The target was a DUF3349 domain-containing protein from Nostocales.

Target sequence: MTTEGTPVNIPQTALAALVDVFVQKGHPPQYAEAMATSIIFQTDLDLRNAQIANLLGWLKQEHNDIYPSALDVVGKTSEEFERRVQEG

Starting antibody Fv, with heavy (HC) and light (LC) chains each numbered sequentially: VH: EVQLVESGAEVKKPGSSVKVSCKASGDVFSAFTTSWVRQAPGQGLEWMGGITPLIGLINYAQKFQGRVTITADESTSTAYMELSSLRSEDTAVYYCARDWFPPPPSKGYAYGMDVWGQGTTVTVSS VL: QSALTQPASVSGSLGQSVTISCTGSSSDYLIYLGFSWYQQHPGKAPNLMIYDTNRASGVSNRFSGSKSGNTASLTISGLQAEDEADYYCSSKLLDNSSVFGGGTKLTVL

The two are predicted to dock like this:
């Protein structure tokens, strides 16, 4: 679990490749690094959120008795994550 | 530096389909979400769907599920939105927008449509 | 998906402040992942003003955003004539879909 929301061990080759794409588009290297890091963070979070949303849909349908509690946990976890990202 | 340029206005008959294009320039097209938002005359903004080519994620608003198809061509940096079975209430301006803008994490978790196309007017009339 | 609720209109005098609210439904099916605000002048595409609580690039510091629970607020201080426009809030949902509020017409008196 990371406090910044981006895994510490993001593969170097994936980050370097995306930085190179931004540099090839004419961006300064510092900007390219910041944007590449943000893209990896954003897309990883988007994929995980989509998976959680699918799980919640299944719980709603198959285990409605615990669905309200699961929804509450996901909501609080999302708020806690946003707070930690802001604190940096 | 990023610009989104949409295809020209269209006049369509009920029951037909329309396909609007959105060409991106200047930035990494596959990395951001291209969202489609429409606005009927005198009405508000309505999100239709979006595509993030890098991760193959496509989402549609429930209202348009089954009628809308969103695709992307990374080689031309162009997204497409096709709306089928057109009705008069589909008369609207159709916008594409870049939906991302992840600043450094110290500013919180951010989403925003920071670049918009000029809009494509689609008129559905018999 | 549920709509974000905004007042249909607000007004304020030149030099004053106005706040526009945006409230997401507490429906069992929606988790909002942050809010953004857009300004739209007649005949123009919307323009991003606020993402979460940050100002978009080039946006005057007269515009500020805040949030509490499922409610986001846009505050415009030092109202100017050119602030007269439609304002929309938007949020991304957990499933990566997005929603817009119904919009608020700001009249500058």
């Amino acid at each position: 679990m990371t406090t910044e929301g981006t895994p510490v061990n993001i593969p170097q080759t994936a980050l370097a490749a995306l930085v190179d794409v931004f540099v090839q588009k004419g961006h300064p290297p510092q900007y390219a690094e910041a944007m590449a890091t943000s893209i990896i963070f954003q897309t990883d979070l988007d994929l995980r959120n989509a998976q959680i949303a699918n799980l919640l849909g299944w719980l709603k349908q198959e285990h409605n008795d615990i669905y309200p509690s699961a929804l509450d946990v996901v909501g609080k976890t999302s708020e806690e994550f946003e707070r930690r990202v802001q604190e940096g | 530096e990023v610009q989104l340029v949409e295809s020209g206005a269209e006049v369509k008959k009920p029951g037909s389909s329309v396909k609007v294009s959105c060409k991106a320039s200047g930035d990494v097209f596959s990395a951001f979400t291209t969202s489609w938002v429409r606005q009927a005359p005198g009405q508000g903004l309505e999100w239709m769907g979006g595509i993030t080519p890098l991760i193959g994620l496509i989402n549609y608003a429930q209202k348009f599920q089954g009628r809308v198809t969103i695709t992307a061509d990374e080689s031309t940096s162009t997204a497409y939105m096709e709306l089928s079975s057109l009705r008069s209430e589909d008369t609207a301006v159709y916008y594409c927008a870049r939906d991302w803008f992840p600043p450094p994490p110290s500013k919180g978790y951010a989403y925003g449509m920071d670049v918009w196309g000029q809009g494509t007017t689609v008129t559905v009339s018999s | 998906q549920s709509a974000l609720t905004q007042p249909a209109s607000v007004s304020g005098s030149l030099g004053q402040s106005v706040t526009i609210s945006c409230t997401g439904s507490s429906s069992d099916y929606l988790i909002y992942l942050g809010f953004s605000w857009y300004q739209q002048h007649p005949g123009k595409a919307p323009n991003l003003m606020i993402y979460d609580t940050n100002r978009a690039s080039g946006v005057s510091n007269r515009f500020s955003g805040s949030k509490s629970g499922n409610t986001a607020s846009l505050t415009i201080s030092g109202l100017q004539a050119e602030d007269e426009a439609d304002y929309y809030c938007s949020s991304k949902l957990l499933d990566n879909s997005s929603v817009f509020g119904g919009g608020t017409k700001l009249t500058v008196l």

All structures and binding outcomes described here were predicted computationally, not measured.

Predicted affinity for the target after HC Trp100Pro was reduced relative to the starting design. The tryptophan, in CDR-H3, had rested against target Met35 and Ile39, and the variant could not be placed reliably. Proline probably cost that hydrophobic contact and may also have distorted the loop.

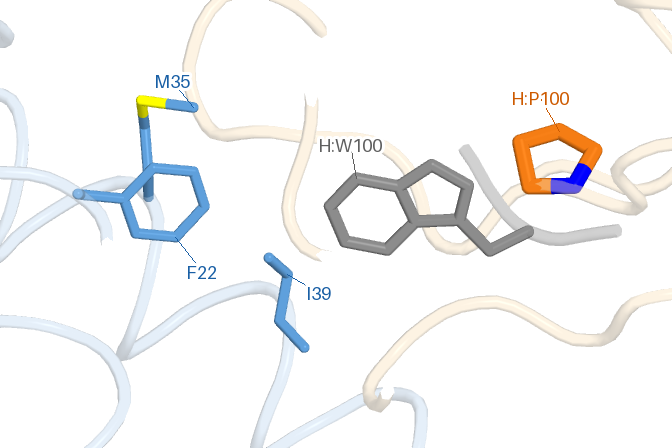
HC Trp100Pro beside target Phe22, Met35 and Ile39, with the old side chain gray, the new one orange and target residues blue. These views use one predicted model apiece and draw its polar contacts as dashes; a bond that most other predictions lack is treated as absent in the text.

The LC Tyr29Asp variant was expected to bind more strongly than the starting design, and became the running best. In CDR-L1, the tyrosine had only grazed target Tyr67 and Leu71. Aspartate packed against both, hydrogen-bonded to Tyr67 and formed a salt bridge with target Lys60, suggesting that a short acid suited this spot better than a ring. LC Asp52 also gained a hydrogen bond to target Gln86.

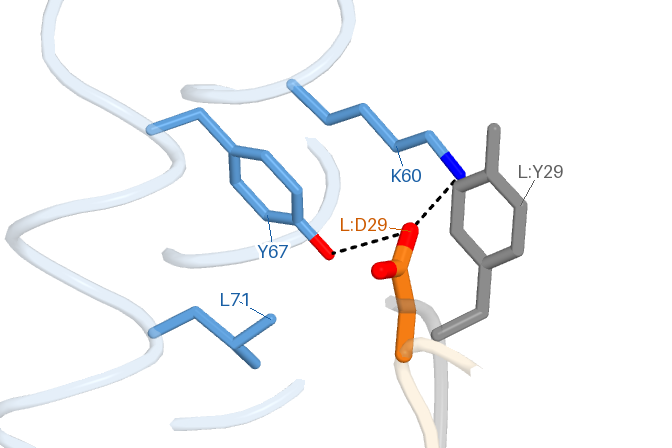
LC Tyr29Asp with target Lys60, Tyr67 and Leu71.

My reading of the prediction was that LC Asn96Lys greatly weakened binding. The CDR-L3 asparagine had sat against target Asp46. Although lysine offered a complementary charge, no dependable binding mode emerged; perhaps the longer side chain did not fit.

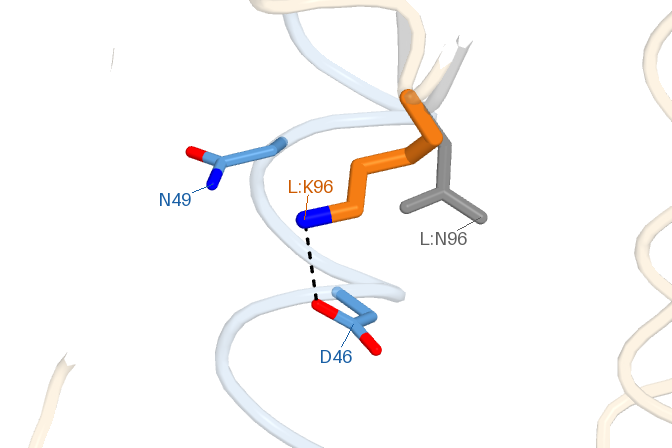
LC Asn96Lys near target Asp46 and Asn49.

Computed affinity after HC Gly108His/Tyr109Met with LC Asp29Glu was sharply reduced. HC Gly108 had brushed target Glu82, Val85 and Gln86, HC Tyr109 had lain against target Leu45, Phe81 and Glu82, and LC Asp29 had paired with target Lys60. With the new complex uncertain, I could not blame any one mutation.

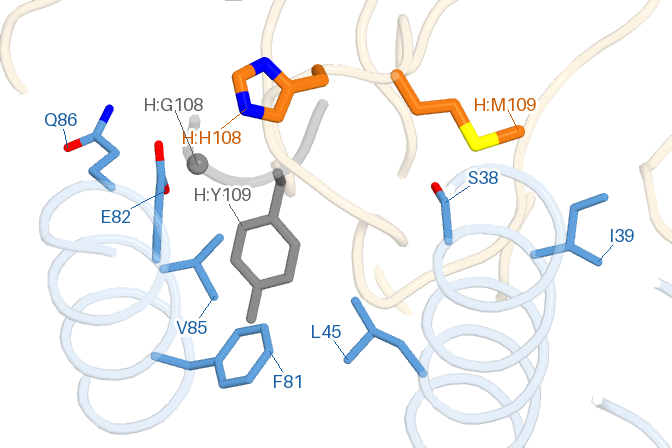
HC Gly108His/Tyr109Met overlaid on the earlier pose, near target Leu45, Phe81, Glu82 and Val85.

The variant combining HC Trp100Leu/Tyr111Lys with LC Asn96Tyr was expected to bind far more weakly than the running best. It replaced the HC Trp100 ring on target Ile39, the HC Tyr111 hydrogen bonds to target Gln42 and Asp46, and the LC Asn96 contact with that same aspartate. It found no convincing placement, and the three effects could not be separated.

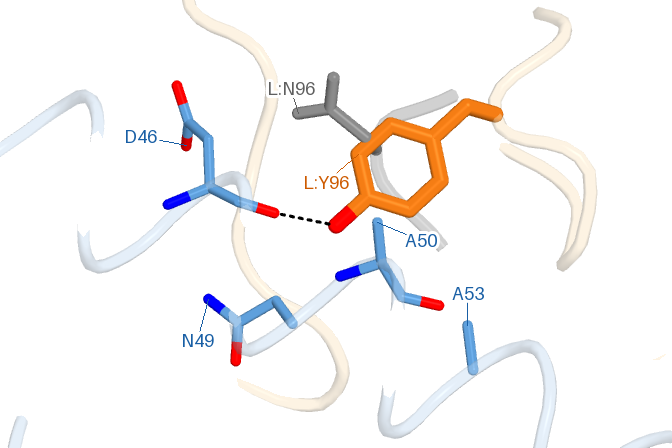
LC Asn96Tyr with target Asp46, Asn49, Ala50 and Ala53.

Judging by the model, HC Gly108Val strengthened binding, and it was carried forward. The contacts did not explain this: glycine had skimmed target Glu82, Val85 and Gln86, valine made no persistent contact, and LC Asp52 lost its hydrogen bond to target Gln86. Possibly the branched residue restricted the motion of CDR-H3.

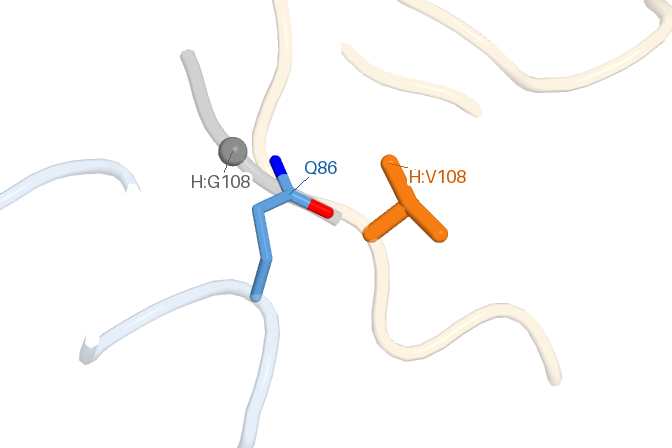
HC Gly108Val near target Gln86, with the old binder superimposed on the new pose.

Modelled affinity after LC Leu94Thr fell steeply. This CDR-L3 leucine had nestled among target Asn49, Ile52, Ala53 and Val74, a mostly hydrophobic helical surface. Threonine, shorter and more polar, probably could not fill that space, and the antibody's position became uncertain.

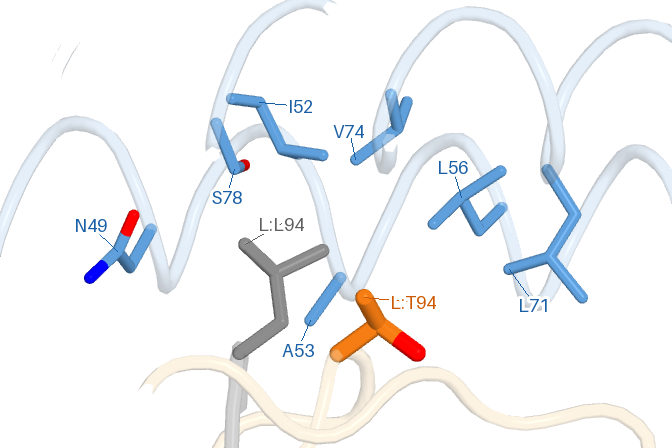
LC Leu94Thr facing target Asn49, Ile52, Ala53 and Val74.

The HC Pro103Trp/Pro104Leu/Tyr109Asn variant was predicted to bind much more weakly than the running best. The prolines had contacted target Met35 and Ala34, respectively, while the tyrosine by then lay on target Phe41 and Val85. No trustworthy complex resulted. Lost loop rigidity, added bulk or the missing tyrosine ring could each have contributed.

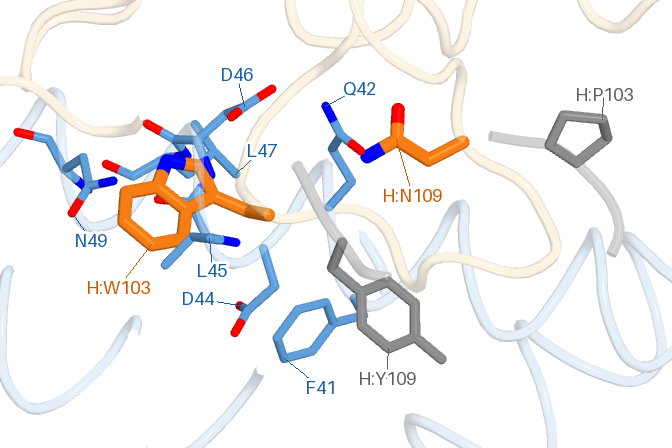
HC Pro103Trp/Tyr109Asn overlaid on the earlier pose, with target Phe41, Gln42, Leu45 and Asp46.

I took from the prediction that LC Leu94Ser severely weakened binding. The leucine's packing on target Asn49, Ile52, Ala53 and Val74 again gave way to an ill-defined complex. Serine and threonine together suggested that this patch needed nonpolar bulk.

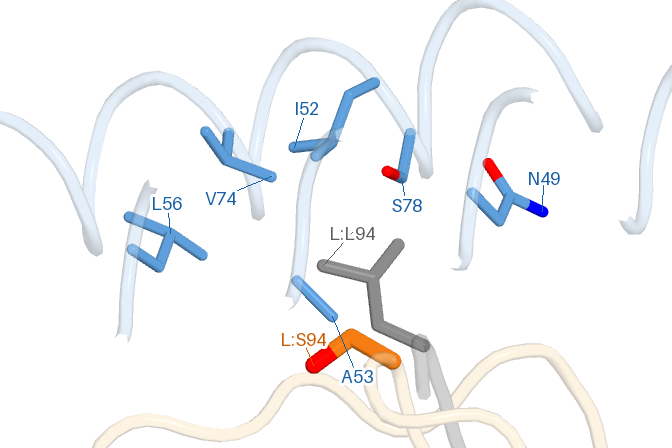
LC Leu94Ser overlaid on the earlier pose, with target Asn49, Ile52, Ala53 and Val74.

Predicted affinity after HC Gly26Pro with LC Tyr32Arg/Leu94Arg was greatly reduced, and the binding mode was unresolved. Of the three original residues, only LC Leu94 had touched the target consistently. A charge in its hydrophobic site was my main suspect, although that mutation was not isolated.

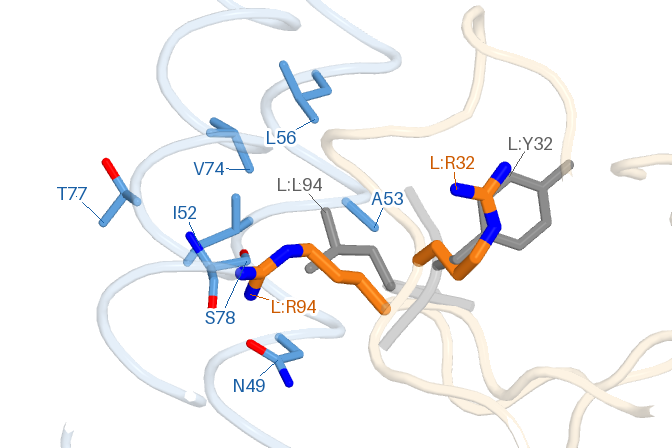
LC Tyr32Arg/Leu94Arg overlaid on the earlier pose, near target Ile52, Ala53, Leu56 and Val74.

The HC Ile55Leu/Pro104Asp/Tyr111His variant was expected to bind far more strongly than the running best, and replaced it. HC Leu55, in CDR-H2, kept the contact with target Thr43 but lost Leu47. HC Asp104 exchanged proline's packing on target Ala34 for a backbone hydrogen bond to Ser38. HC His111 had no lasting contact, whereas tyrosine had packed on target Gln42 and hydrogen-bonded to Asp46.

Elsewhere, HC Pro103 reached target Tyr31, HC Pro105 met target Phe41, and the HC Gly26 backbone hydrogen-bonded to target Lys25. I inferred that CDR-H3 had settled more favorably, but could credit no single mutation.

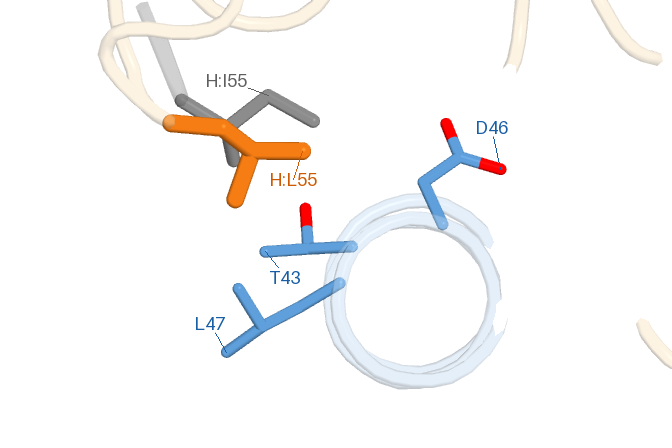
HC Ile55Leu with target Thr43, Asp46 and Leu47.

As I read the model, HC Val28Leu/Leu55Trp/Tyr109Leu weakened binding. HC Leu28 stayed on target Phe22, and HC Trp55 added a hydrogen bond to its contact with target Thr43. HC Leu109 retained only target Glu82, giving up tyrosine's packing on Leu45 and Ser78 and its hydrogen bond to the Ser78 backbone. That was a plausible cause, though backbone hydrogen bonds from HC Gly26 and Val108 also disappeared.

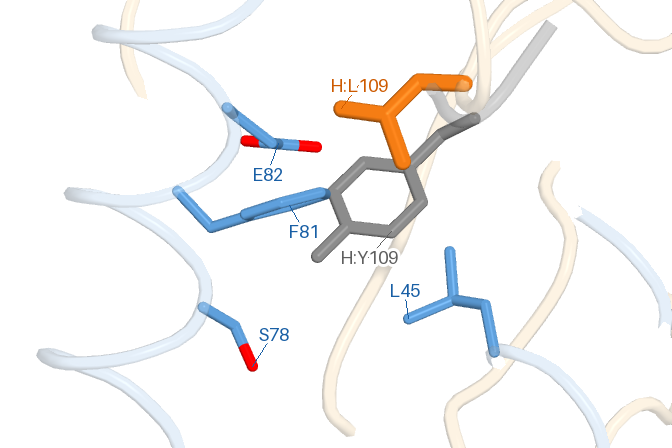
HC Tyr109Leu among target Leu45, Ser78, Phe81 and Glu82.

Computed affinity after HC Ser106Tyr was essentially unchanged, and the mutation was not kept. Serine had scarcely reached target Val85 and Gln86, whereas tyrosine packed on Val85. Meanwhile HC Val108 traded target Phe41 for Glu82, which may have offset any benefit.

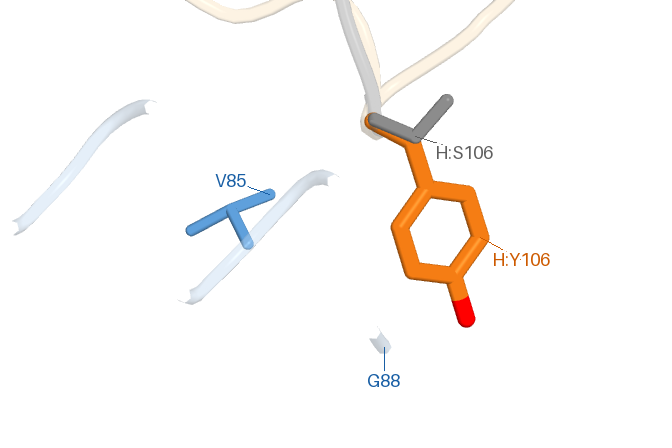
HC Ser106Tyr beside target Val85 and Gly88.

The HC Val28Ile variant was expected to bind on par with the running best, which stayed in place. Isoleucine preserved this CDR-H1 contact with target Phe22 and added target Val21, but the extra hydrophobic surface apparently mattered little.

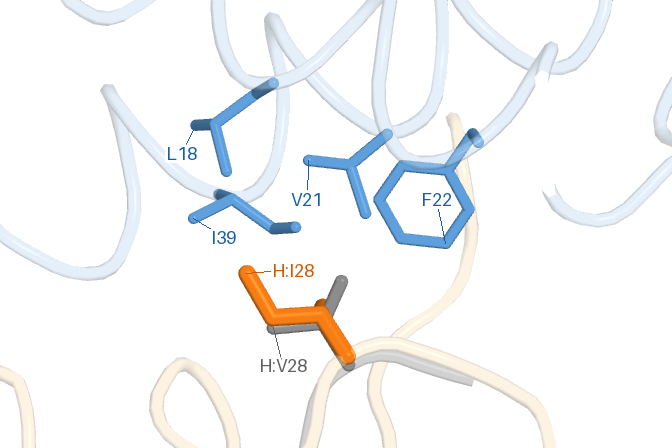
HC Val28Ile with target Leu18, Val21, Phe22 and Ile39.

Going by the prediction, HC Leu55Val/Asp104Glu/Ser106Met left binding about the same, and it was not carried forward. HC Val55 touched target Leu47 as well as Thr43, and HC Met106 packed on target Val85. HC Glu104 preserved the hydrogen bond to target Ser38, understandably for a backbone interaction. Gains and losses elsewhere seemed to balance: HC Phe101 picked up target Met35, for instance, while HC Gly26 released target Lys25.

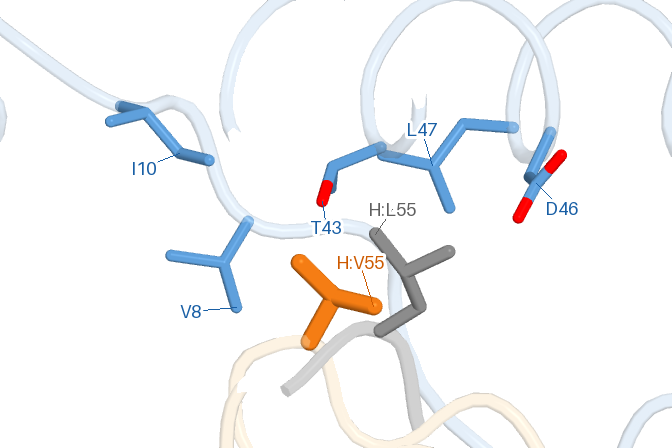
HC Leu55Val near target Thr43, Asp46 and Leu47.

Modelled affinity after HC Phe101Lys/Lys107Ser/Val108Gly was much reduced. HC Phe101 had covered target Ser38, Ile39 and Gln42, whereas lysine lay on Phe41 and Gln42. HC Ser107 lost only a glancing contact with target Gln42. HC Val108 had by then come to pack on target Phe41, Phe81 and Val85, with a backbone hydrogen bond to Gln42, and glycine merely skirted that surface. Poorer hydrophobic packing at HC positions 101 and 108 seemed a likely cause, although CDR-H1 lost contacts too.

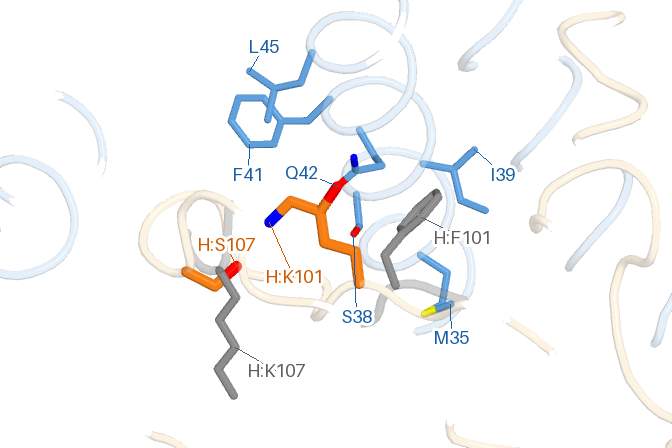
HC Phe101Lys/Lys107Ser with target Ser38, Ile39, Phe41 and Gln42.

My reading of the model was that HC Phe101Arg weakened binding. Arginine hydrogen-bonded to target Gln42 and formed a salt bridge with Asp46, but abandoned the ring's packing on Ser38 and Ile39. HC Gly26, Asp27 and Pro103 also lost target Lys25, Phe22 and Tyr31, respectively. The new polar bonds apparently did not repay those losses.

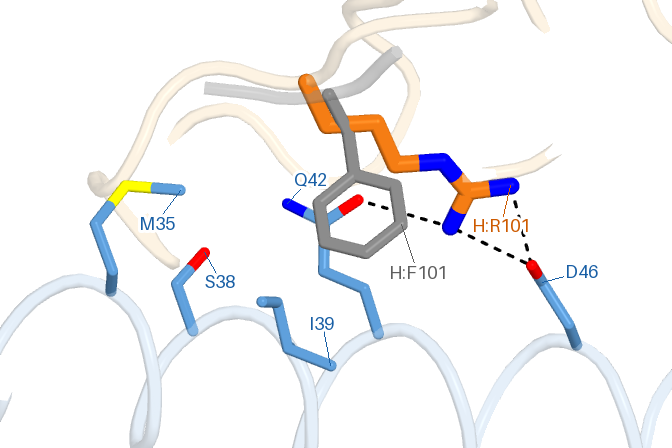
HC Phe101Arg with target Ser38, Ile39, Gln42 and Asp46.

The best design overall carried HC Ile55Leu/Pro104Asp/Gly108Val/Tyr111His and LC Tyr29Asp. It had a confidently modelled interface and was predicted to bind far better than the start.

Final sequence: VH: EVQLVESGAEVKKPGSSVKVSCKASGDVFSAFTTSWVRQAPGQGLEWMGGITPLLGLINYAQKFQGRVTITADESTSTAYMELSSLRSEDTAVYYCARDWFPPDPSKVYAHGMDVWGQGTTVTVSS VL: QSALTQPASVSGSLGQSVTISCTGSSSDDLIYLGFSWYQQHPGKAPNLMIYDTNRASGVSNRFSGSKSGNTASLTISGLQAEDEADYYCSSKLLDNSSVFGGGTKLTVL

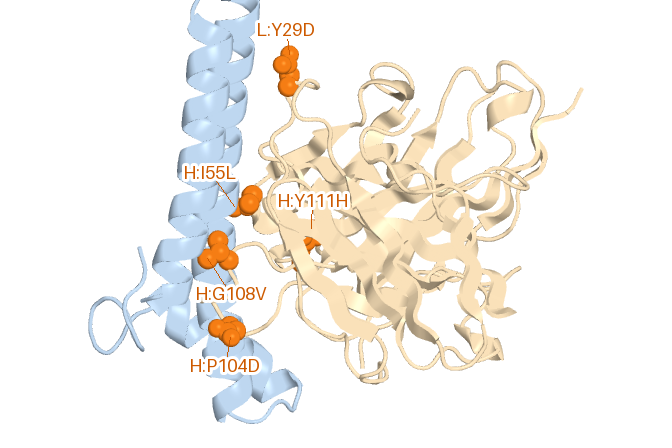
The final complex, with the target pale blue, the binder pale orange and side chains that differ from the start as orange spheres.

For this target, the predictions favored hydrophobic packing along its helices, supported by well-placed polar groups. The clearest preferences were a sizeable aliphatic side chain at LC 94 against target Ile52, Ala53 and Val74, aspartate at LC 29 near target Lys60, and a compact asparagine at LC 96 beside target Asp46. In CDR-H3 they favored HC Phe101 over target Ser38 and Ile39, valine over glycine at HC 108, and tryptophan over proline at HC 100. HC Tyr109, against target Leu45 and Ser78, looked worth keeping, although it was only mutated in combination. The final interface also used CDR-H3 backbone hydrogen bonds to target Ser38 and Gln42, and salt bridges from LC Lys67 and Lys92 to target Glu82 and Asp46, respectively.

HC positions 28 and 55 accepted conservative aliphatic replacements, and HC 106 accepted larger residues without gain. The predictions argued against small polar residues at LC 94, and against long cations at LC 96 or HC 101, even with a target acid within reach.